# Remodelling a Helical Minibinder Against a Bacterial Toxin

## The target and its binding site

The target was a toxin from bacteria, and the chain modelled here may be only one domain of it. The binder was a minibinder of 81 residues. Every structure and every binding outcome below came from computation, and none was measured.

Target sequence: MADYKFTEKAERDLEDIIDYTFQQWGATQTHTYLDGLEARGQLLADNPDLGTKRENLSEELLSFPYESHILYYMRQPHGITIVRVLHQSMDPVKHL

Starting binder sequence: MTKLERYARAFEEALALGRRLGGEAYEEDLRQLEEKFRGAKSPLRAALEFLAFLAYFKERFAERNPEARRAYEEGRRVLAQ

Predicted complex (target, then binder):
């Protein structure tokens, strides 16, 4: 089974998202977000080509939406590495 | 020591500190976070639940208490291993 992992930058992105979600909607909604994130991460690890190529930002970069965010990731030999999780309204040029 | 064992040790130390610092006001949230972490069925899910706990812990404790900040930093270090 392929796997996925997060860079330190992506973990910091997630920390901010989780903190915001806890503040706004509480524990249940936060864990619902994590459930979906886990499922989306596994889907992309098993099927990396589902993402949109973002060659204008960086060679080998792919992206795929999840909730109000966009997962930015790269293929790895045994899965993917998620490098950023940015809100869909953010300019990736400014934030990558 | 396995990755899960390292996560669990750091989690339990920070959780105990959060309970001491927060008392009853935070107990329901901490209980839910503990339940989710202990119920994680894979190393990847355990890491996500640990990160969720650390995000909660950071805002409520680590930003206001040096001992909690050190526990938070240790948890992040363990996640990076």
């Amino acid at each position: 089974m392929a796997d996925y992992k997060f860079t330190e930058k992506a973990e910091r992105d997630l920390e901010d998202i989780i903190d915001y979600t806890f503040q706004q909607w509480g524990a249940t909604q936060t864990h619902t977000y994590l459930d979906g994130l886990e499922a989306r991460g596994q889907l992309l690890a098993d099927n990396p080509d589902l993402g949109t190529k973002r060659e204008n930002l960086s060679e080998e970069l792919l992206s795929f939406p999840y909730e109000s965010h966009i997962l930015y990731y790269m293929r790895q030999p045994h899965g993917i590495t998620i490098v950023r999780v940015l809100h869909q309204s953010m300019d990736p040029v400014k934030h990558l | 020591m396995t990755k899960l064992e390292r996560y669990a040790r750091a989690f339990e130390e920070a959780l105990a500190l959060g309970r001491r610092l927060g008392g009853e006001a935070y107990e329901e949230d901490l209980r839910q976070l503990e339940e989710k972490f202990r119920g994680a069925k894979s190393p990847l899910r355990a890491a996500l639940e640990f990160l969720a706990f650390l995000a909660y812990f950071k805002e409520r404790f680590a930003e206001r208490n040096p001992e909690a900040r050190r526990a938070y930093e240790e948890g992040r270090r363990v996640l990076a291993q």

The site on the target was mostly helical. It mixed acidic residues (E11, E15, D19, D35 and E38) with greasy ones (L14, I18, F22, A27 and L34), joined by T28, T30 and H31. F6, on a strand, lay at one edge.

The starting binder met this surface mainly through its helix 3. There, R45 formed salt bridges with the target's D35 and E38, E49 hydrogen-bonded to H31, and L51 packed against I18. Each mutant below was built from the current lead, which was at first this starting design, and was compared with it.

## The flanks of the binding face: positions 60, 45 and 36

The first mutant carried R60I, in helix 3 of the binder. This replacement was predicted to make the binder hold the target far more loosely, so the starting design remained the current lead. R60 had made no steady contact with the target, and I60 could not be placed with confidence. The contacts therefore do not explain the size of the loss.

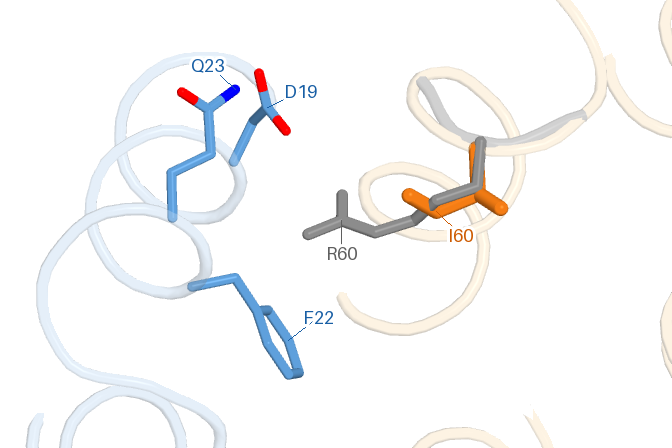
Close-up of R60I, with the old side chain in gray, the new one in orange and target residues D19, F22 and Q23 in blue. Here and below, any dashes link polar atoms that lie close in one sampled model; the discussion ignores those that don't recur across predictions.

The next mutant carried R45F, also in helix 3. As far as binding the target went, the replacement was predicted to be detrimental, and it was not kept. R45 had paired with D35 and E38, whereas F45 had no reliable modelled position. Phenylalanine has no charge to offer those acids, which probably contributed to the loss.

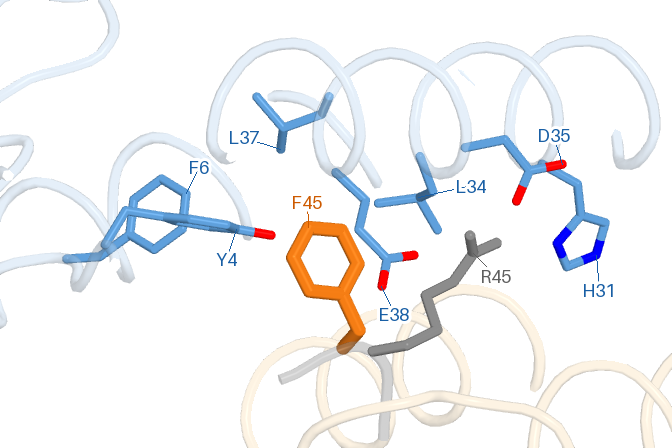
Close-up of R45F with target residues Y4, F6, H31, L34, D35, L37 and E38.

Two replacements were then made together: K36W in helix 2 and E59A in helix 3. The prediction for the pair was that binding went up, and this mutant became the current lead. K36 had made no steady contact, while W36 packed against A27 and H31 of the target. E59 had also been idle, and A59 made only a marginal contact with D19. Elsewhere, R45 gained a hydrogen bond to H31, and L51 and R76 came to rest against E15. The broad aromatic surface of W36 is a plausible source of the gain, but the two replacements were never separated.

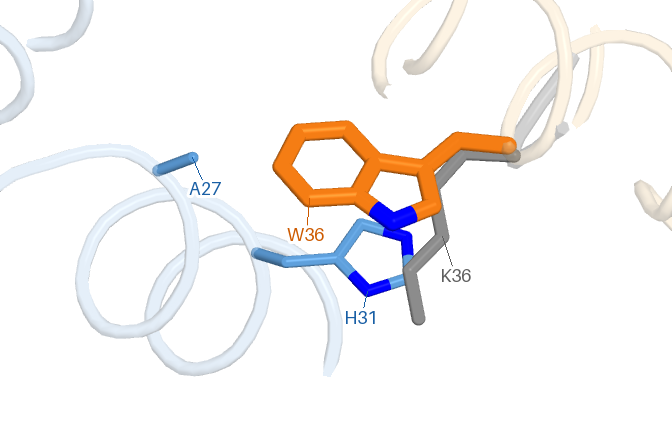
Close-up of K36W with target residues A27 and H31.

Position 60 was changed again, this time by R60K. This mutant was predicted to bind the target worse than the current lead, which stayed in place. In that lead, R60 had formed a salt bridge with D19. K60 made no steady contact, although L51 gained packing against I18. Lysine is also positively charged, so charge alone did not preserve the interaction; the lost salt bridge may account for the weaker prediction.

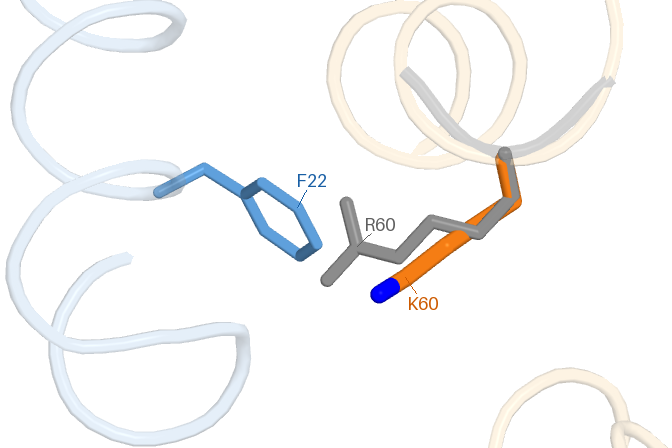
Close-up of R60K, with the old binder laid onto the new pose, showing target residue F22.

## The middle of helix 3: positions 51 and 49, then 45 again

The next mutant carried L51R. Given this replacement, binding to the target was predicted to rise, and the mutant became the current lead. L51 had packed against E11, L14 and E15. R51 instead packed against E15 and D19 and formed salt bridges with both, a reasonable match of positive charge to an acidic patch. The binder's pose also shifted. W36 gained packing against T28 and a hydrogen bond to H31, and L44 moved from Y4 to E11. In exchange, A55 lost its contact with I18 and Y72 its hydrogen bond to E15. The gain cannot be assigned to the new salt bridges alone.

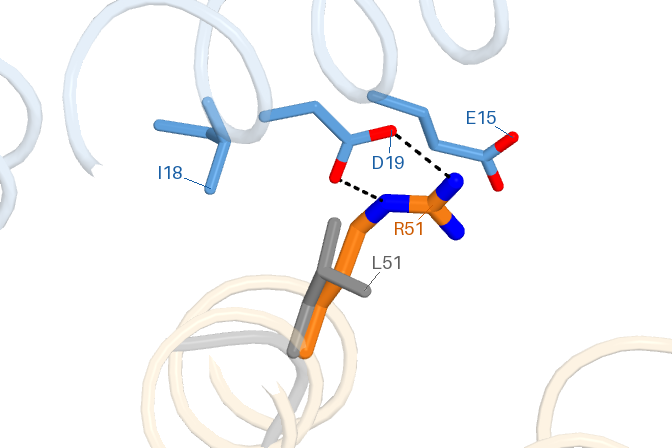
Close-up of L51R, with the old binder laid onto the new pose, showing target residues E15, I18 and D19.

R51Q followed at the same position. The modelled mutant bound the target just like the current lead, and it was not carried forward. Q51 gave up the salt bridges but hydrogen-bonded to D19 and to the backbone of E15, and it packed against E15 and I18. L48 lost its contact with I18. These polar contacts may have stood in for the missing charge.

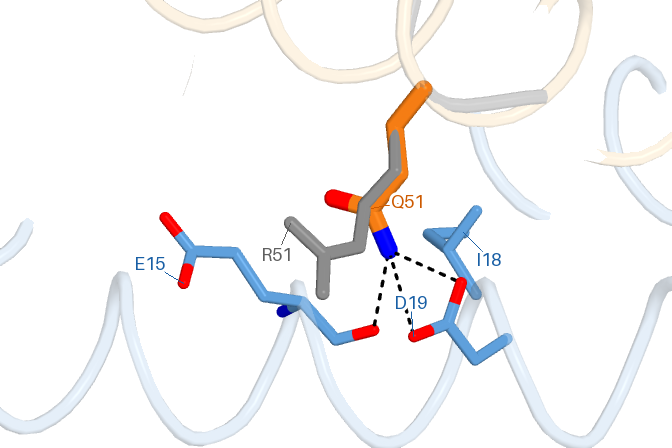
Close-up of R51Q with target residues E15, I18 and D19.

In the next mutant, E49M altered a residue facing the target's H31. As far as binding went, this replacement was predicted to be neutral, and the current lead was unchanged. The hydrogen bond from E49 to H31 gave way to packing of M49 against the same histidine. Greasy contact apparently made up for the lost polar one.

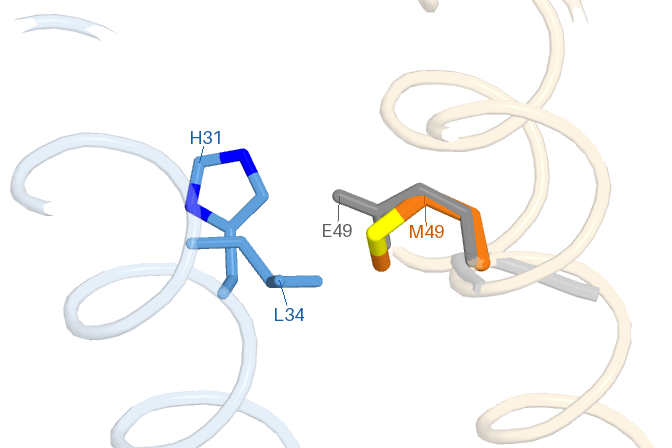
Close-up of E49M with target residues H31 and L34.

Position 51 was then shortened by R51A. For this mutant, predicted binding was far down, and it was set aside. A51 touched I18 but had neither the charge nor the reach to keep the contacts with E15 and D19. W36 also lost its packing against T28, and L48 its contacts with E15 and I18. Since glutamine had been tolerated here, the absence of any polar group probably mattered more than the absence of charge.

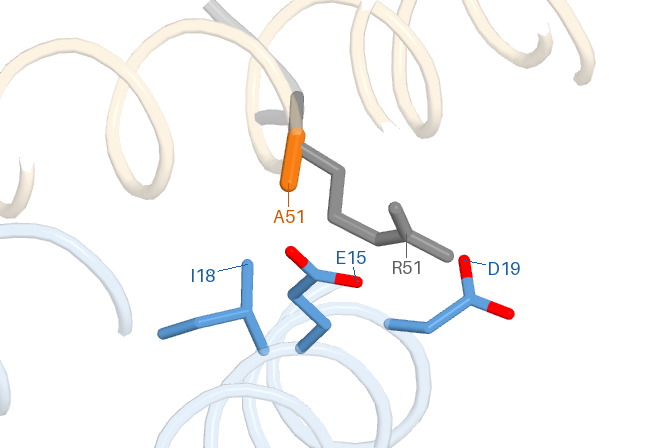
Close-up of R51A with target residues E15, I18 and D19.

E49K brought a positive charge to the position opposite H31. This mutant was predicted to bind the target far worse, and the current lead stood. E49 had hydrogen-bonded to H31, but K49 had no dependable modelled position. Methionine had been accepted here, so losing the negative charge was not in itself costly. Reversing it may have been, though without a reliable pose the contacts cannot show why.

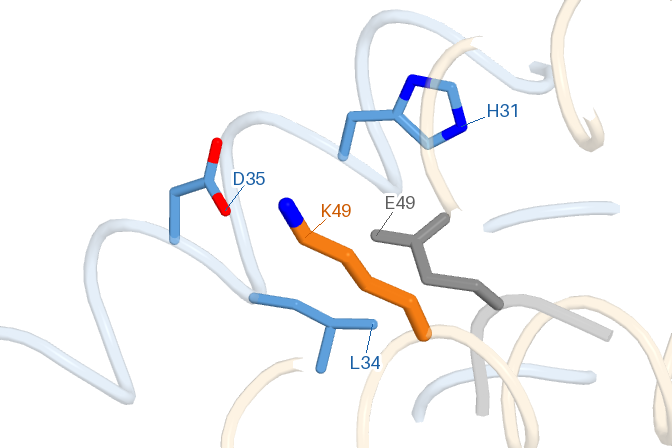
Close-up of E49K with target residues H31, L34 and D35.

R45N returned to the residue near D35 and E38. Predicted binding dropped by a large margin, and the replacement was rejected. R45 had formed salt bridges with both acids, hydrogen-bonded to H31 and packed against L34 and E38. N45 kept only packing against E38. Nearby, L44 lost E11, L48 lost E15 and R51 lost its packing against D19, while R51 gained I18 and A59 gained F22. Asparagine is short and uncharged, so it probably could not replace what arginine had supplied.

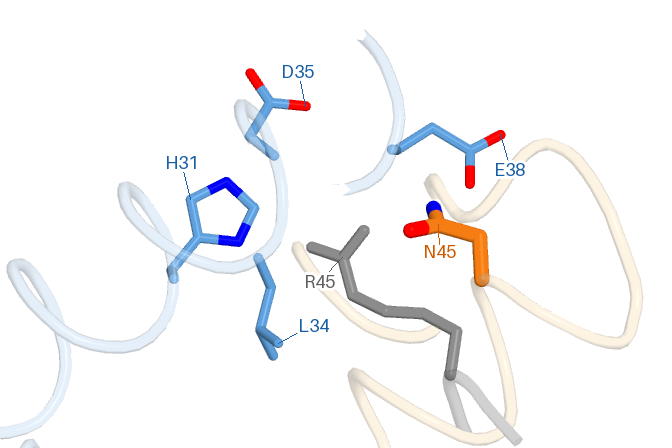
Close-up of R45N with target residues H31, L34, D35 and E38.

## The inner face near F22 and A27: positions 55, 52 and 36

The next mutant carried A55S in helix 3. This replacement was predicted to make the binder hold the target more tightly, and the mutant became the current lead. A55 had packed against F22, and S55 did the same. The listed contacts were unchanged, so they offer no explanation for the improvement.

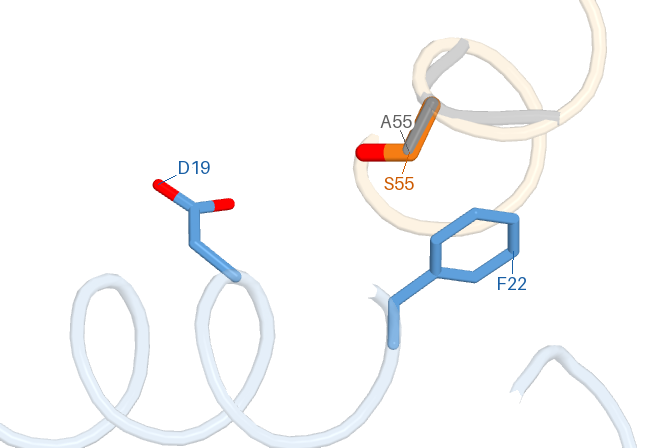
Close-up of A55S with target residues D19 and F22.

S55D then placed an acid at that position. As far as binding went, it was predicted to be neutral, and S55 was retained. D55 kept its packing against F22 and added packing against D19, but it also sat near that residue's like charge. The added contact and the repulsion may have roughly cancelled.

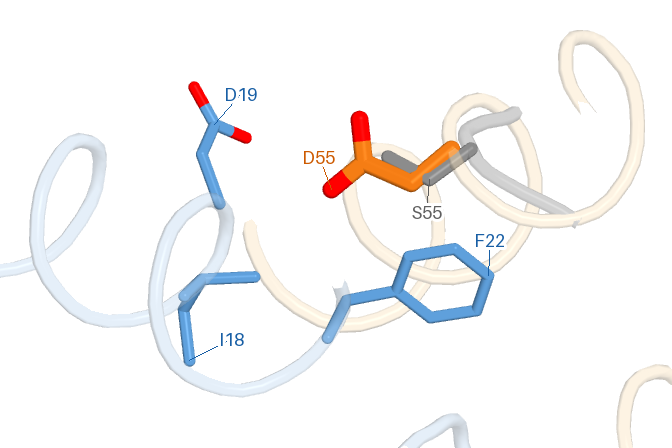
Close-up of S55D with target residues I18, D19 and F22.

A52I enlarged a small side chain in helix 3. The prediction was that binding went up, and this mutant became the current lead. A52 had only grazed I18, F22 and T30, while I52 packed firmly against I18, A27, T30 and H31. R51 also gained I18, although R45 lost its hydrogen bond to H31 and its packing against E38, and L48 lost E15. The larger greasy surface of isoleucine plausibly outweighed those losses.

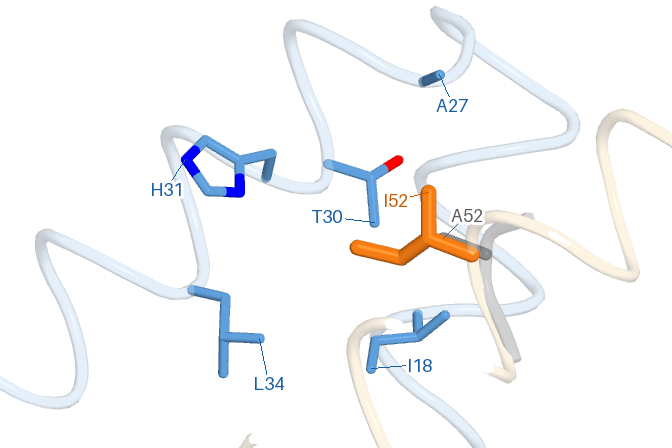
Close-up of A52I with target residues I18, A27, T30, H31 and L34.

W36Y exchanged one aromatic residue for another in helix 2. The mutant was predicted to bind the target worse, and W36 was kept. W36 had packed against A27, T28 and H31 and hydrogen-bonded to H31; Y36 retained only packing against H31. I52 also lost A27, while R45 regained E38 and L48 regained E15. Tyrosine's smaller aromatic surface likely covered less of this patch.

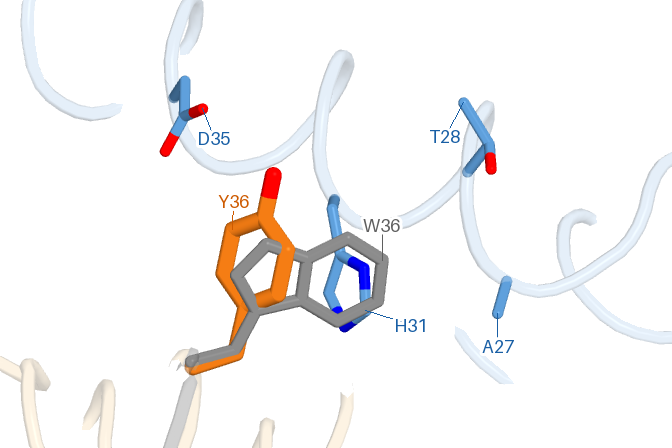
Close-up of W36Y with target residues A27, T28, H31 and D35.

## The greasy core and its charged edges: positions 48, 36, 51 and 45

L48M changed a helix 3 residue lying against the target's greasy core. With this replacement, predicted binding stayed level, and the current lead was unchanged. L48 had packed against L14, I18 and L34. M48 kept the first two but lost L34, and I52 lost I18. Both side chains are greasy and similar in size, which may explain the tolerance.

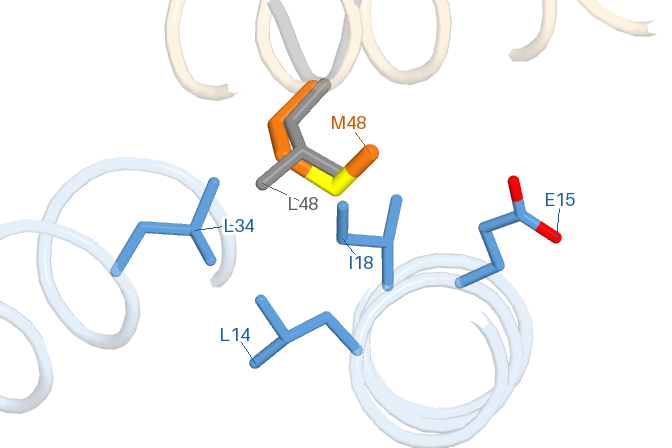
Close-up of L48M with target residues L14, E15, I18 and L34.

Two replacements came together in the next mutant: W36H in helix 2 and R51H in helix 3. The pair was predicted to make the binder hold the target far more loosely, and neither was kept. H36 held on to H31 but lost A27, T28 and the hydrogen bond. H51 still packed against E15 and I18, but a hydrogen bond to D19 replaced the salt bridges with E15 and D19. The smaller ring at position 36 and the weakened charge pairing at position 51 could each have contributed, and their shares remain unknown.

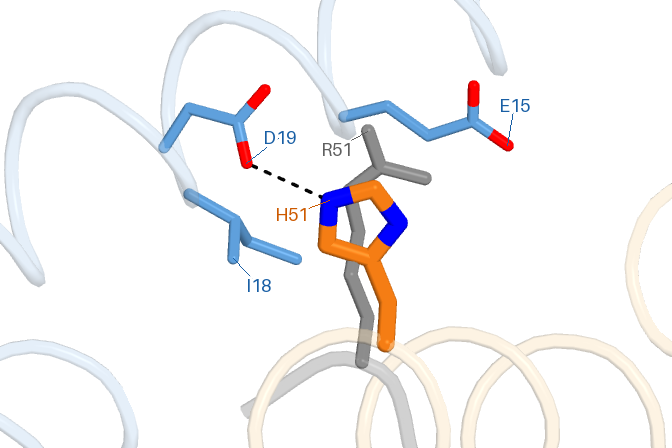
Close-up of R51H with target residues E15, I18 and D19.

R45M returned to the edge near D35 and E38. As far as binding went, it was predicted to be neutral, and R45 stayed in the current lead. R45 had formed salt bridges with both acids and packed against L34 and D35. M45 instead packed against F6 and E38. E49 gained packing against H31 and L34, while L48 and I52 each lost I18. The new greasy contacts may have offset the lost charge pairing.

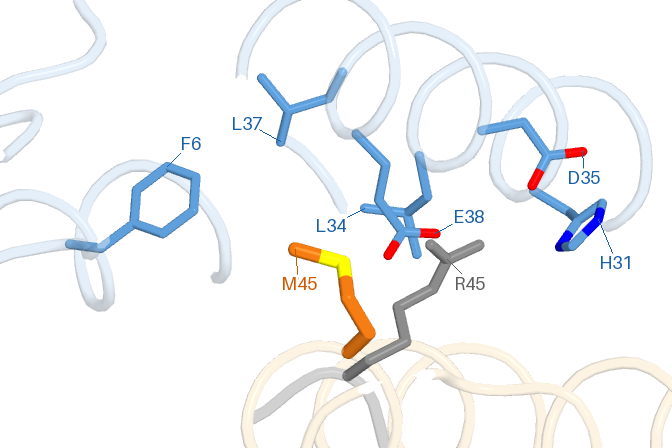
Close-up of R45M with target residues F6, H31, L34, D35, L37 and E38.

## The final design and what this target wants

The last current lead was the overall best, and it was predicted to bind far better than the starting design. It carried K36W, E59A, L51R, A52I and A55S.

Final binder sequence: MTKLERYARAFEEALALGRRLGGEAYEEDLRQLEEWFRGAKSPLRAALEFRIFLSYFKARFAERNPEARRAYEEGRRVLAQ

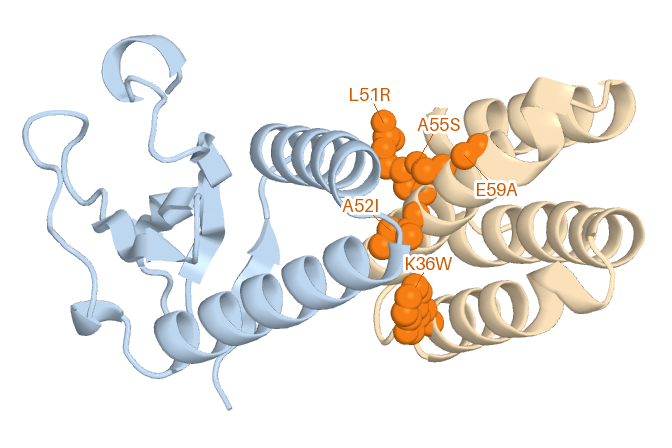
The whole final complex, with the target in pale blue, the binder in pale orange and the side chains that differ from the start as orange spheres.

The predictions favored a binder that covers the target's greasy helical surface while answering the acids around it. At position 36, they favored a large aromatic: W36 covered A27, T28 and H31, and tyrosine did less well. At position 52, a branched greasy residue filled the space between I18, A27, T30 and H31 better than alanine. Position 48 needed a greasy side chain against L14 and I18, and either leucine or methionine served.

Position 51 called for a side chain able to make polar contacts with E15 and D19. Arginine and glutamine were predicted to be equivalent, while alanine was a poor choice. Histidine was tried only alongside a change at position 36, so its own effect is unknown. At position 45, arginine suited D35 and E38, but methionine matched it, so a salt bridge was not strictly required. Asparagine and phenylalanine are better avoided there, though phenylalanine was tested only in the starting design.

Position 49, facing H31, accepted glutamate or methionine but not lysine. Position 55 favored serine over alanine beside F22, for reasons the contacts do not reveal, and aspartate was no improvement. Arginine is best left at position 60, where both isoleucine and lysine were predicted to weaken binding. The value of E59A remains unresolved because it was tested only with K36W. L44, packed against F6 and E11, and Y56, packed against F22, completed the modelled interface but were never varied.